# Shaping a minibinder against THEM4

The target is acyl-coenzyme A thioesterase THEM4 from unclassified Elusimicrobiota.

Target sequence: MESEEKKQPHTGHKSHAACVACGGANPVGLRLKFVKQADGSVRASVFCRREMSGYDGFLHGGIAALMLDSAMTNCLFSMEIAALTAEFNLKYKAPVLIGRAAEVTARLVSDMAPLYVLSAELSQDGKVKVSGEAKFLKNIFLKD

Starting binder: MRRELRKYAVRNRKGERIEFYVGLQYDSDDGGDEDELVKAVLVVYRSDGTISFLEDTIRAREVESFVERHRERLERQ

Predicted complex (target, then binder):
Amino acid sequence: MESEEKKQPHTGHKSHAACVACGGANPVGLRLKFVKQADGSVRASVFCRREMSGYDGFLHGGIAALMLDSAMTNCLFSMEIAALTAEFNLKYKAPVLIGRAAEVTARLVSDMAPLYVLSAELSQDGKVKVSGEAKFLKNIFLKD
Amino acid sequence: MRRELRKYAVRNRKGERIEFYVGLQYDSDDGGDEDELVKAVLVVYRSDGTISFLEDTIRAREVESFVERHRERLERQ
Repeated sequence: MESEEKKQPHTGHKSHAACVACGGANPVGLRLKFVKQADGSVRASVFCRREMSGYDGFLHGGIAALMLDSAMTNCLFSMEIAALTAEFNLKYKAPVLIGRAAEVTARLVSDMAPLYVLSAELSQDGKVKVSGEAKFLKNIFLKD
Repeated sequence: MRRELRKYAVRNRKGERIEFYVGLQYDSDDGGDEDELVKAVLVVYRSDGTISFLEDTIRAREVESFVERHRERLERQ
């Protein structure tokens, strides 16, 4: 029987139900489903639909950024950390193709609470096409 | 490696409540010498919702003065 982590995708924190990237209640969102990996990273597979296009045949660079930010945010959620993006640096290494699946991964680079540094990658066919690194700050505005 | 998180609150000259956190990362697990390098992070949360941060590398002997300088700076705003 598979572990609970491997079988149940992380749909995000309940504060993200309407999130454009990972929210299950957003009818026009990407509905990314991140699964925590044994090494503590998170991963999602997403089919790059035509509606996500920038240039014809290519994923919009802003949608790629949204996917990477969501991966890093969900990596933090998997550690019970709620945080706000403060800085985000991206490298667009190659066009991401529409009509194919992409893999989005994120991992913790540095835990300097209340500042967290994460990295993320978007890949297709085993090649990294967009990478990013971001600084997140603990979200103290979410009261239980 | 050892980590420490400190939380503070001050009021500035305008009476505004400011919360700030200091995150510290020491290389040693059980206390190095006073010259050990420490990674420091200051994050400032203001009552209007704005957030700022800075990062620094300081000596272990400088941790208390780092905190006090920033407390005083925020108090004077």

All structures and binding outcomes here are computed predictions, not measurements.

## The central strands

The first mutant changes binder glutamine 25 to valine and tyrosine 45 to glutamate, and is predicted to fall far short of the starting binder, our initial working design. Gln25 originally rests against target Met112, while Tyr45 contacts target Ile140 and Phe141 and hydrogen-bonds to the Lys138 backbone. The mutant cannot be placed reliably. A carboxylate plausibly suits that nonpolar loop poorly, though either replacement could be responsible.

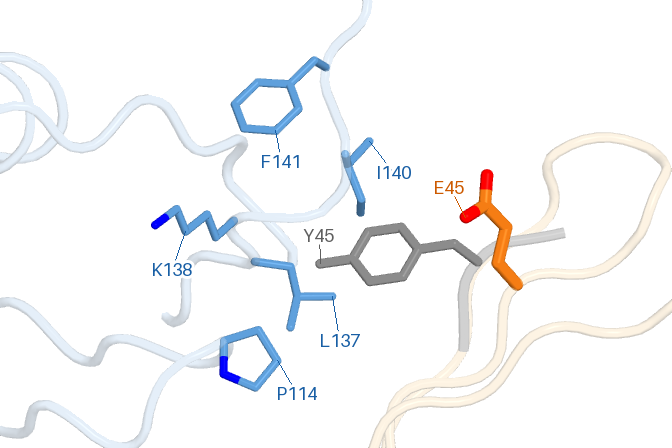
Binder tyrosine 45 to glutamate, with the old side chain gray, the new one orange, and target residues, including Lys138, Ile140 and Phe141, blue. In every panel, a dashed line is a polar contact in that particular model; a bond that most other predictions lack is treated as absent in the text.

With tyrosine 21 to leucine and tyrosine 45 to methionine, the binder is expected to stick far worse than the working design. Tyr21 normally lies against target Pro114 and Ile140, and with both rings gone no dependable binding mode emerges. The new side chains are nonpolar, which suggests that hydrophobicity alone is insufficient.

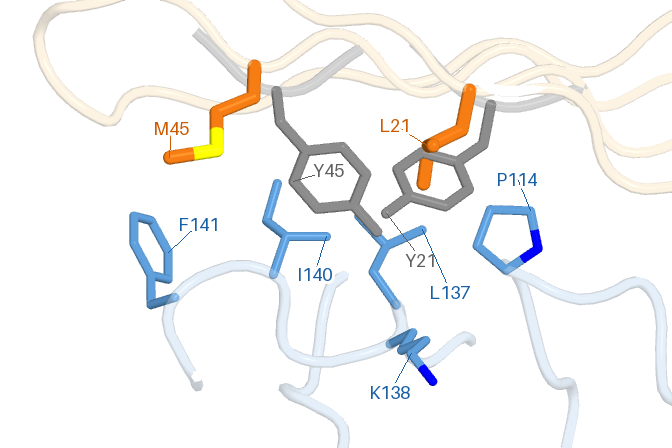
Tyrosine 21 to leucine and tyrosine 45 to methionine, beside target Pro114, Ile140 and Phe141.

Per the model, changing leucine 24 to serine and valine 43 to phenylalanine probably impairs recognition severely. Leu24 only grazes target Met112, whereas Val43 sits against target Pro114 and Leu137. A ring may be too bulky there, although the mutant's placement is uncertain.

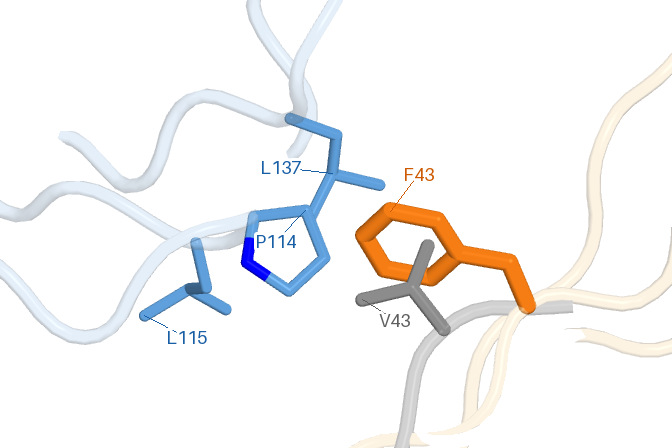
Valine 43 to phenylalanine, overlaid on the earlier pose, with target Pro114, Leu115 and Leu137.

Combining leucine 24 to isoleucine with valine 43 to phenylalanine is predicted to leave the binder far less able to bind. Position 24 now stays hydrophobic, yet the complex is again unresolved. Suspicion falls on the shared Phe43, without proof.

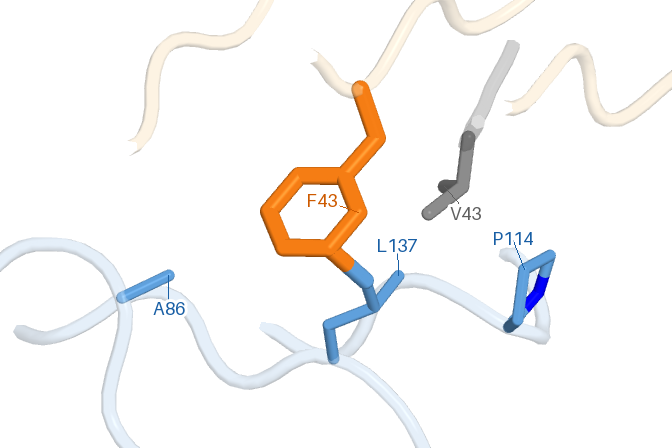
Valine 43 to phenylalanine, beside target Ala86, Pro114 and Leu137.

## Around target Asp111, Met112 and Ile140

The computed effect of arginine 3 to glutamate with glutamine 25 to glutamate is a large reduction in binding. Arg3 lies against target Asp111 and hydrogen-bonds to its backbone, but Glu3 hardly reaches it. Glu25 still meets target Met112, while binder Leu5 loses target Pro114. Adding negative charge near an aspartate may cause repulsion.

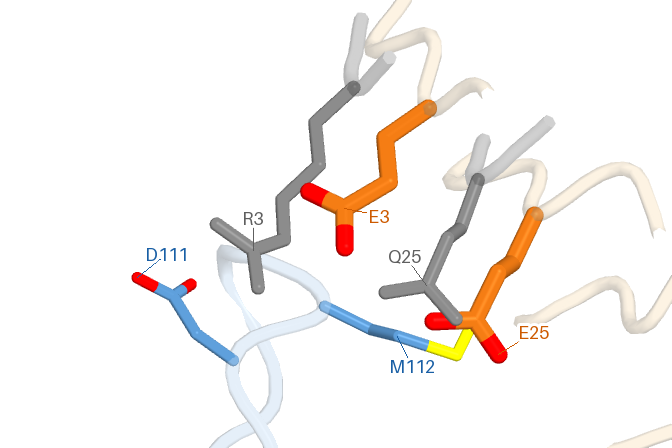
Arginine 3 to glutamate and glutamine 25 to glutamate, beside target Asp111 and Met112.

The binder bearing glutamate 19 to isoleucine and lysine 39 to arginine is predicted to outperform the working design. Ile19 settles against target Ile140, which Glu19 only brushed. Arg39 preserves the contact with target Met112, and binder Tyr21 gains target Lys138. Matching two nonpolar side chains is a plausible benefit, but the contributions cannot be separated. Both replacements are carried forward.

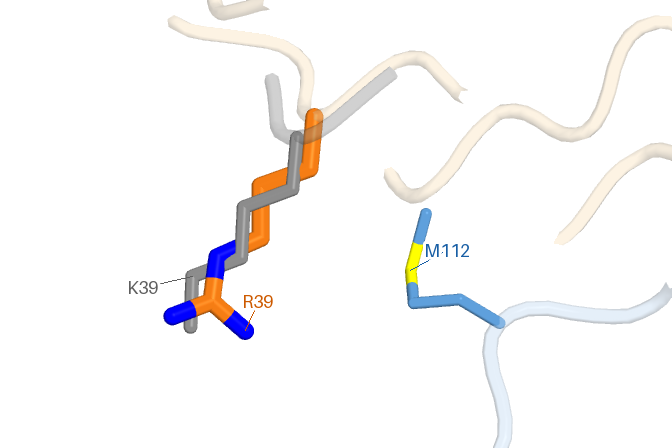
Lysine 39 to arginine, beside target Met112.

## The face around target Pro114, Leu115 and Leu137

With valine 41 to leucine and valine 43 to leucine, the binder is modelled as sticking far worse than the new working design. Val41 normally meets target Met112 and Leu115, next to the patch under binder Val43. One extra carbon at each position leaves no convincing complex, suggesting a tight fit.

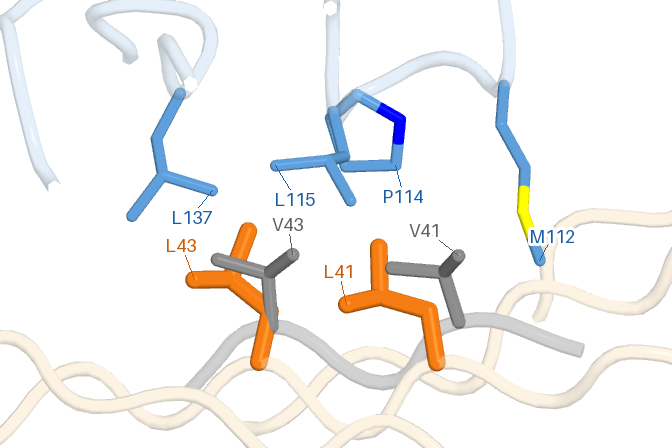
Valine 41 to leucine and valine 43 to leucine, facing target Met112, Pro114, Leu115 and Leu137.

According to the model, arginine 39 to proline with phenylalanine 53 to tryptophan probably leaves recognition intact. Pro39 still touches target Met112. Trp53 retains target Glu87, Leu115 and Leu137 while trading Lys135 for Ala86, so this site seems to accommodate a larger ring. Neither replacement is kept.

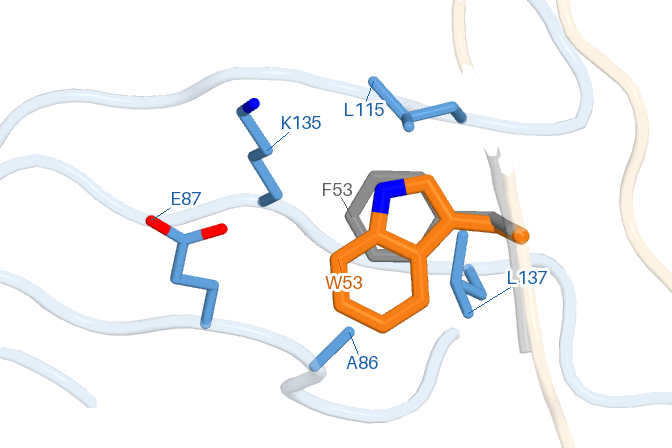
Phenylalanine 53 to tryptophan, among target Ala86, Glu87, Leu115, Lys135 and Leu137.

Changing isoleucine 19 to leucine and valine 43 to tyrosine is expected to leave the binder much less able to bind. Tyr43 adds target Ile140 and a hydrogen bond to the Lys138 backbone, and binder Gln25 bonds to the target Asp111 backbone. However, Leu19 loses steady contact, binder Leu5 leaves target Ala113, and binder Tyr21 leaves target Pro114 and Lys138. The new bonds apparently do not repay the disturbed packing.

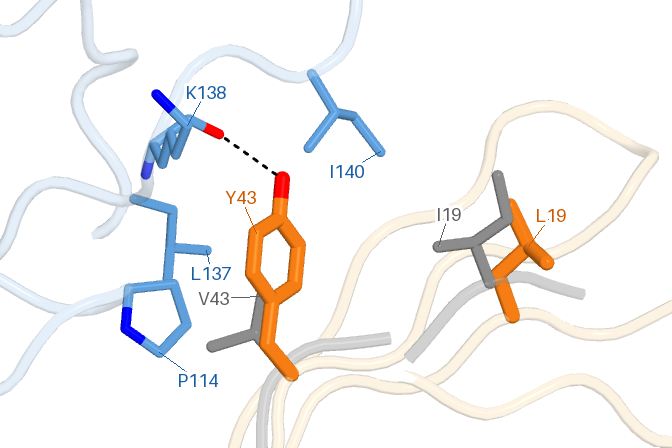
Valine 43 to tyrosine and isoleucine 19 to leucine, near target Pro114, Leu137, Lys138 and Ile140.

The predicted effect of valine 43 to isoleucine with isoleucine 51 to leucine is a steep drop in binding. Ile43 adds target Leu115, and Leu51 reaches target Leu84 and Leu137 as well as Phe141. Meanwhile, binder Leu5 loses target Ala113 and binder Tyr21 loses target Lys138. Local gains may again come at the expense of the overall fit.

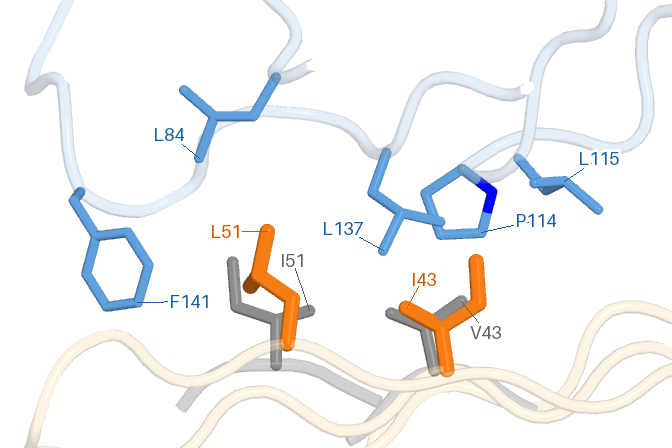
Valine 43 to isoleucine and isoleucine 51 to leucine, near target Leu84, Leu115, Leu137 and Phe141.

The mutant with glutamine 25 to arginine and phenylalanine 53 to tyrosine is predicted to perform like the working design. Arg25 maintains contact with target Met112. Tyr53 hydrogen-bonds to target Glu87, adds Ala86, and stays against Leu115, Lys135 and Leu137. The extra bond brings no evident net gain, and the pair is set aside.

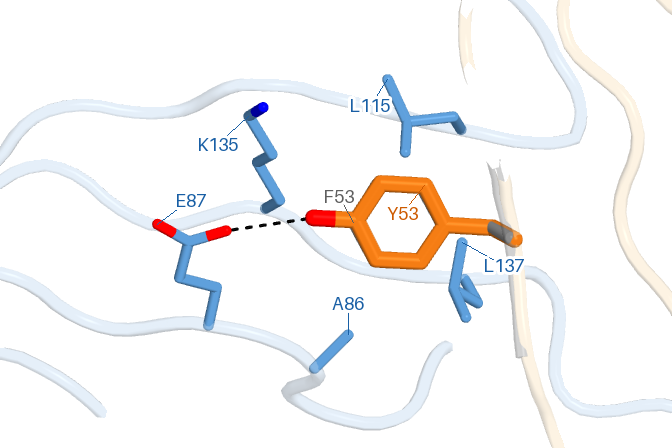
Phenylalanine 53 to tyrosine, among target Ala86, Glu87, Leu115, Lys135 and Leu137.

With tyrosine 21 to valine and valine 41 to aspartate, the binder is expected to stick far worse. No trustworthy arrangement is found. Valine is probably too short to span target Pro114, Lys138 and Ile140 as Tyr21 does, and burying aspartate against target Met112 and Leu115 would be costly.

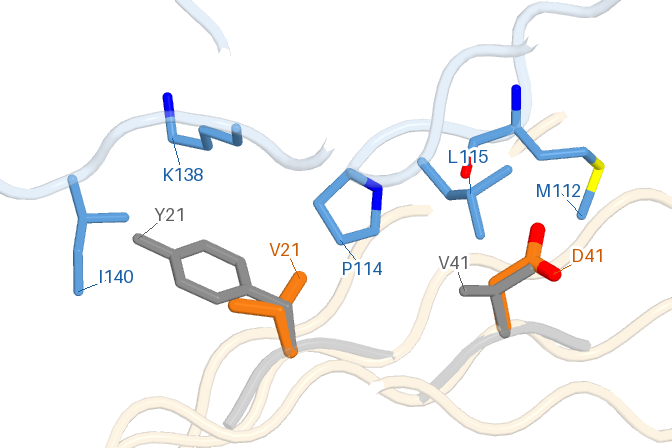
Valine 41 to aspartate and tyrosine 21 to valine, overlaid on the earlier pose, with target Met112, Pro114, Leu115 and Ile140.

## The target's loops and neighbouring strands

Per the model, tyrosine 21 to lysine with leucine 24 to lysine probably impairs recognition greatly. Lys21 abandons the tyrosine's partners for target Met112 and a hydrogen bond to the Ala113 backbone, while Lys24 makes no lasting contact. Binder Leu5 and Gln25 lose their contacts as binder Ile19, Tyr45 and Ile51 gain others, suggesting a shift into a less favorable position.

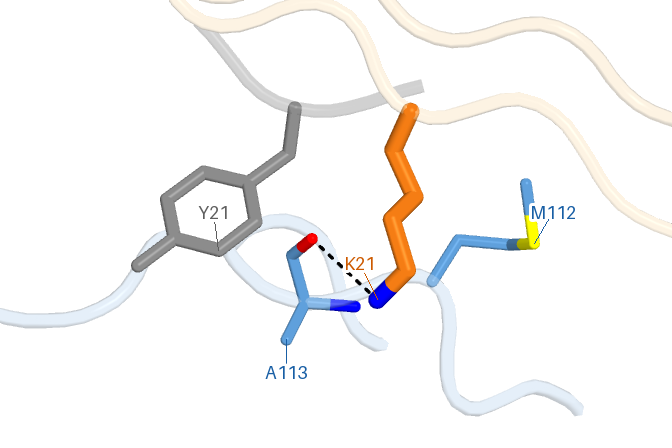
Tyrosine 21 to lysine, with the old binder overlaid on the new pose, beside target Met112 and Ala113.

Changing leucine 5 to threonine and phenylalanine 53 to tyrosine is predicted to leave the binder about as able to bind. Thr5 exchanges leucine's packing against target Ala113 and Pro114 for a hydrogen bond to the Ala113 backbone. Tyr53 bonds to target Glu87, while binder Tyr21 loses target Lys138. Gains and losses may cancel, and the working design stands.

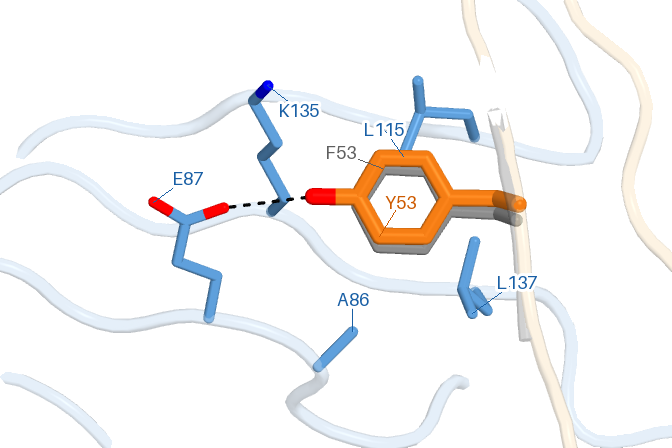
Phenylalanine 53 to tyrosine, beside target Glu87, Leu115, Lys135 and Leu137.

The modelled effect of valine 41 to tryptophan with tyrosine 45 to phenylalanine is a large reduction in binding. The complex becomes too uncertain to inspect. Tryptophan may crowd target Met112 and Leu115, and phenylalanine lacks a hydroxyl to offer the target Lys138 backbone.

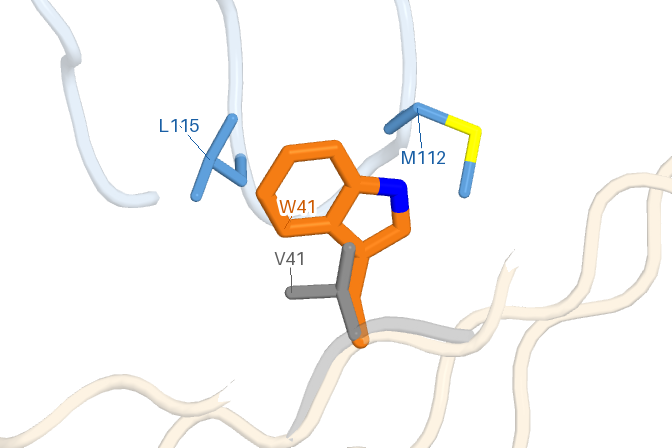
Valine 41 to tryptophan, overlaid on the earlier pose, with target Met112 and Leu115.

The binder bearing tyrosine 45 to asparagine and glutamate 55 to aspartate is predicted to underperform the working design by a wide margin. Glu55 normally touches target Leu115 and forms a salt bridge with Lys135. The mutant has no reliable placement, but shorter side chains could both strain that bridge and uncover target Ile140 and Phe141.

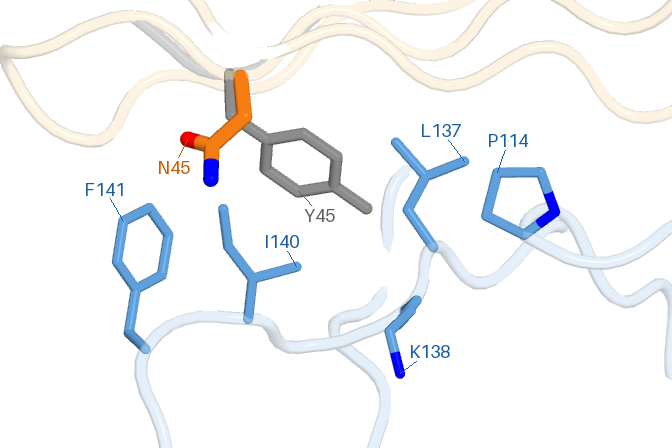
Tyrosine 45 to asparagine, overlaid on the earlier pose, with target Lys138, Ile140 and Phe141.

With glycine 49 to methionine and phenylalanine 53 to tyrosine, the binder is expected to stick better than the working design. Met49 lays a flexible, nonpolar side chain against target Phe141, which glycine scarcely reached. Tyr53 again hydrogen-bonds to target Glu87. Its earlier neutral pairings hint that Met49 matters, but neither replacement is tested alone. Both are carried forward.

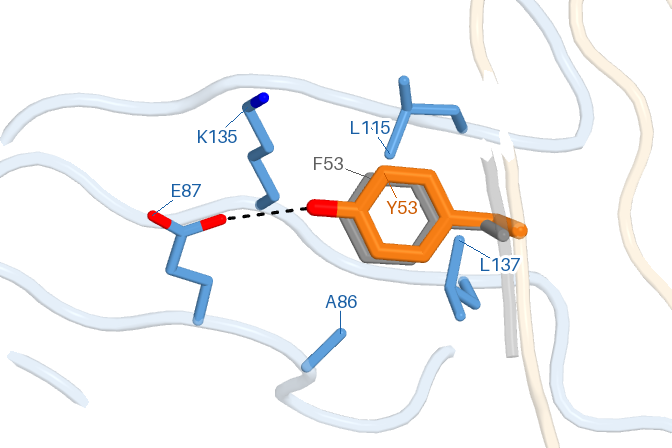
Phenylalanine 53 to tyrosine, facing target Glu87, Leu115, Lys135 and Leu137.

In the model, arginine 39 to serine with isoleucine 51 to valine probably leaves recognition level with the updated working design. Ser39 still meets target Met112, and Val51 retains target Leu137 and Phe141. Smaller side chains appear sufficient here, but neither is adopted.

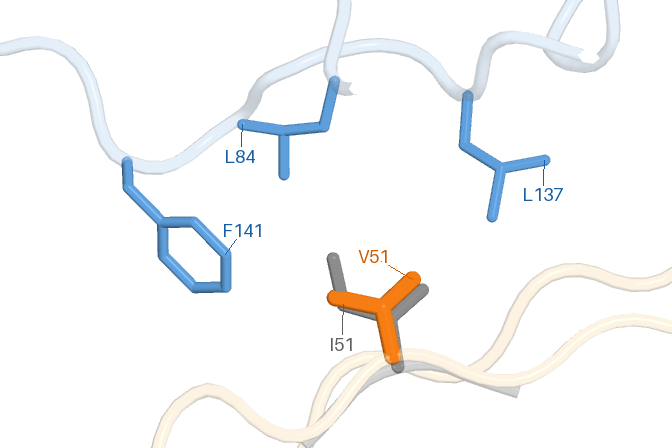
Isoleucine 51 to valine, beside target Leu84, Leu137 and Phe141.

## The whole interface

The best design combines glutamate 19 to isoleucine, lysine 39 to arginine, glycine 49 to methionine and phenylalanine 53 to tyrosine. It is predicted to bind far better than the starting binder, through a confidently modelled interface.

Final sequence: MRRELRKYAVRNRKGERIIFYVGLQYDSDDGGDEDELVRAVLVVYRSDMTISYLEDTIRAREVESFVERHRERLERQ

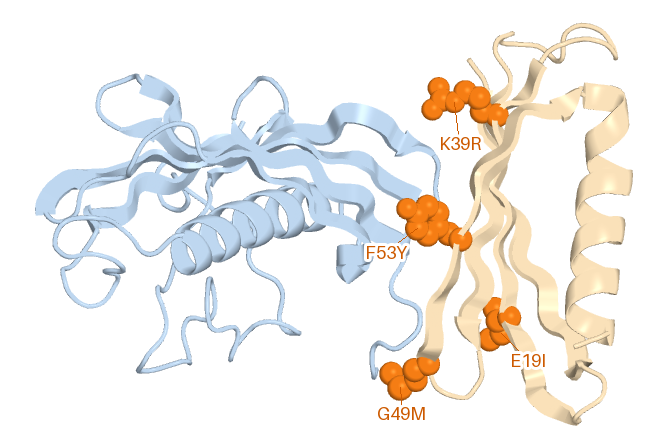
The final complex, with the target pale blue, the binder pale orange, and side chains that differ from the start as orange spheres.

The predictions favor compact valines at binder positions 41 and 43, facing target Met112, Pro114, Leu115 and Leu137. Beside them, they favor tyrosines at 21 and 45 to cover the target's Pro114 and Lys138 to Phe141 region. Every mutant altering these four positions fares far worse, though always with two replacements at once.

Around this centre, the favored binder offers nonpolar side chains at 19 and 49 to target Ile140 and Phe141, and an aromatic ring at 53, where tyrosine can bond to target Glu87. It retains Arg3 against target Asp111, Glu55 against target Lys135, and isoleucine or valine at 51. Position 39 tolerates varied chemistry.

The predictions argue against enlarging or charging the central valines, replacing the flanking tyrosines, or adding acidic residues near target Asp111. They also disfavor designs whose new contacts come with widespread loss of existing packing.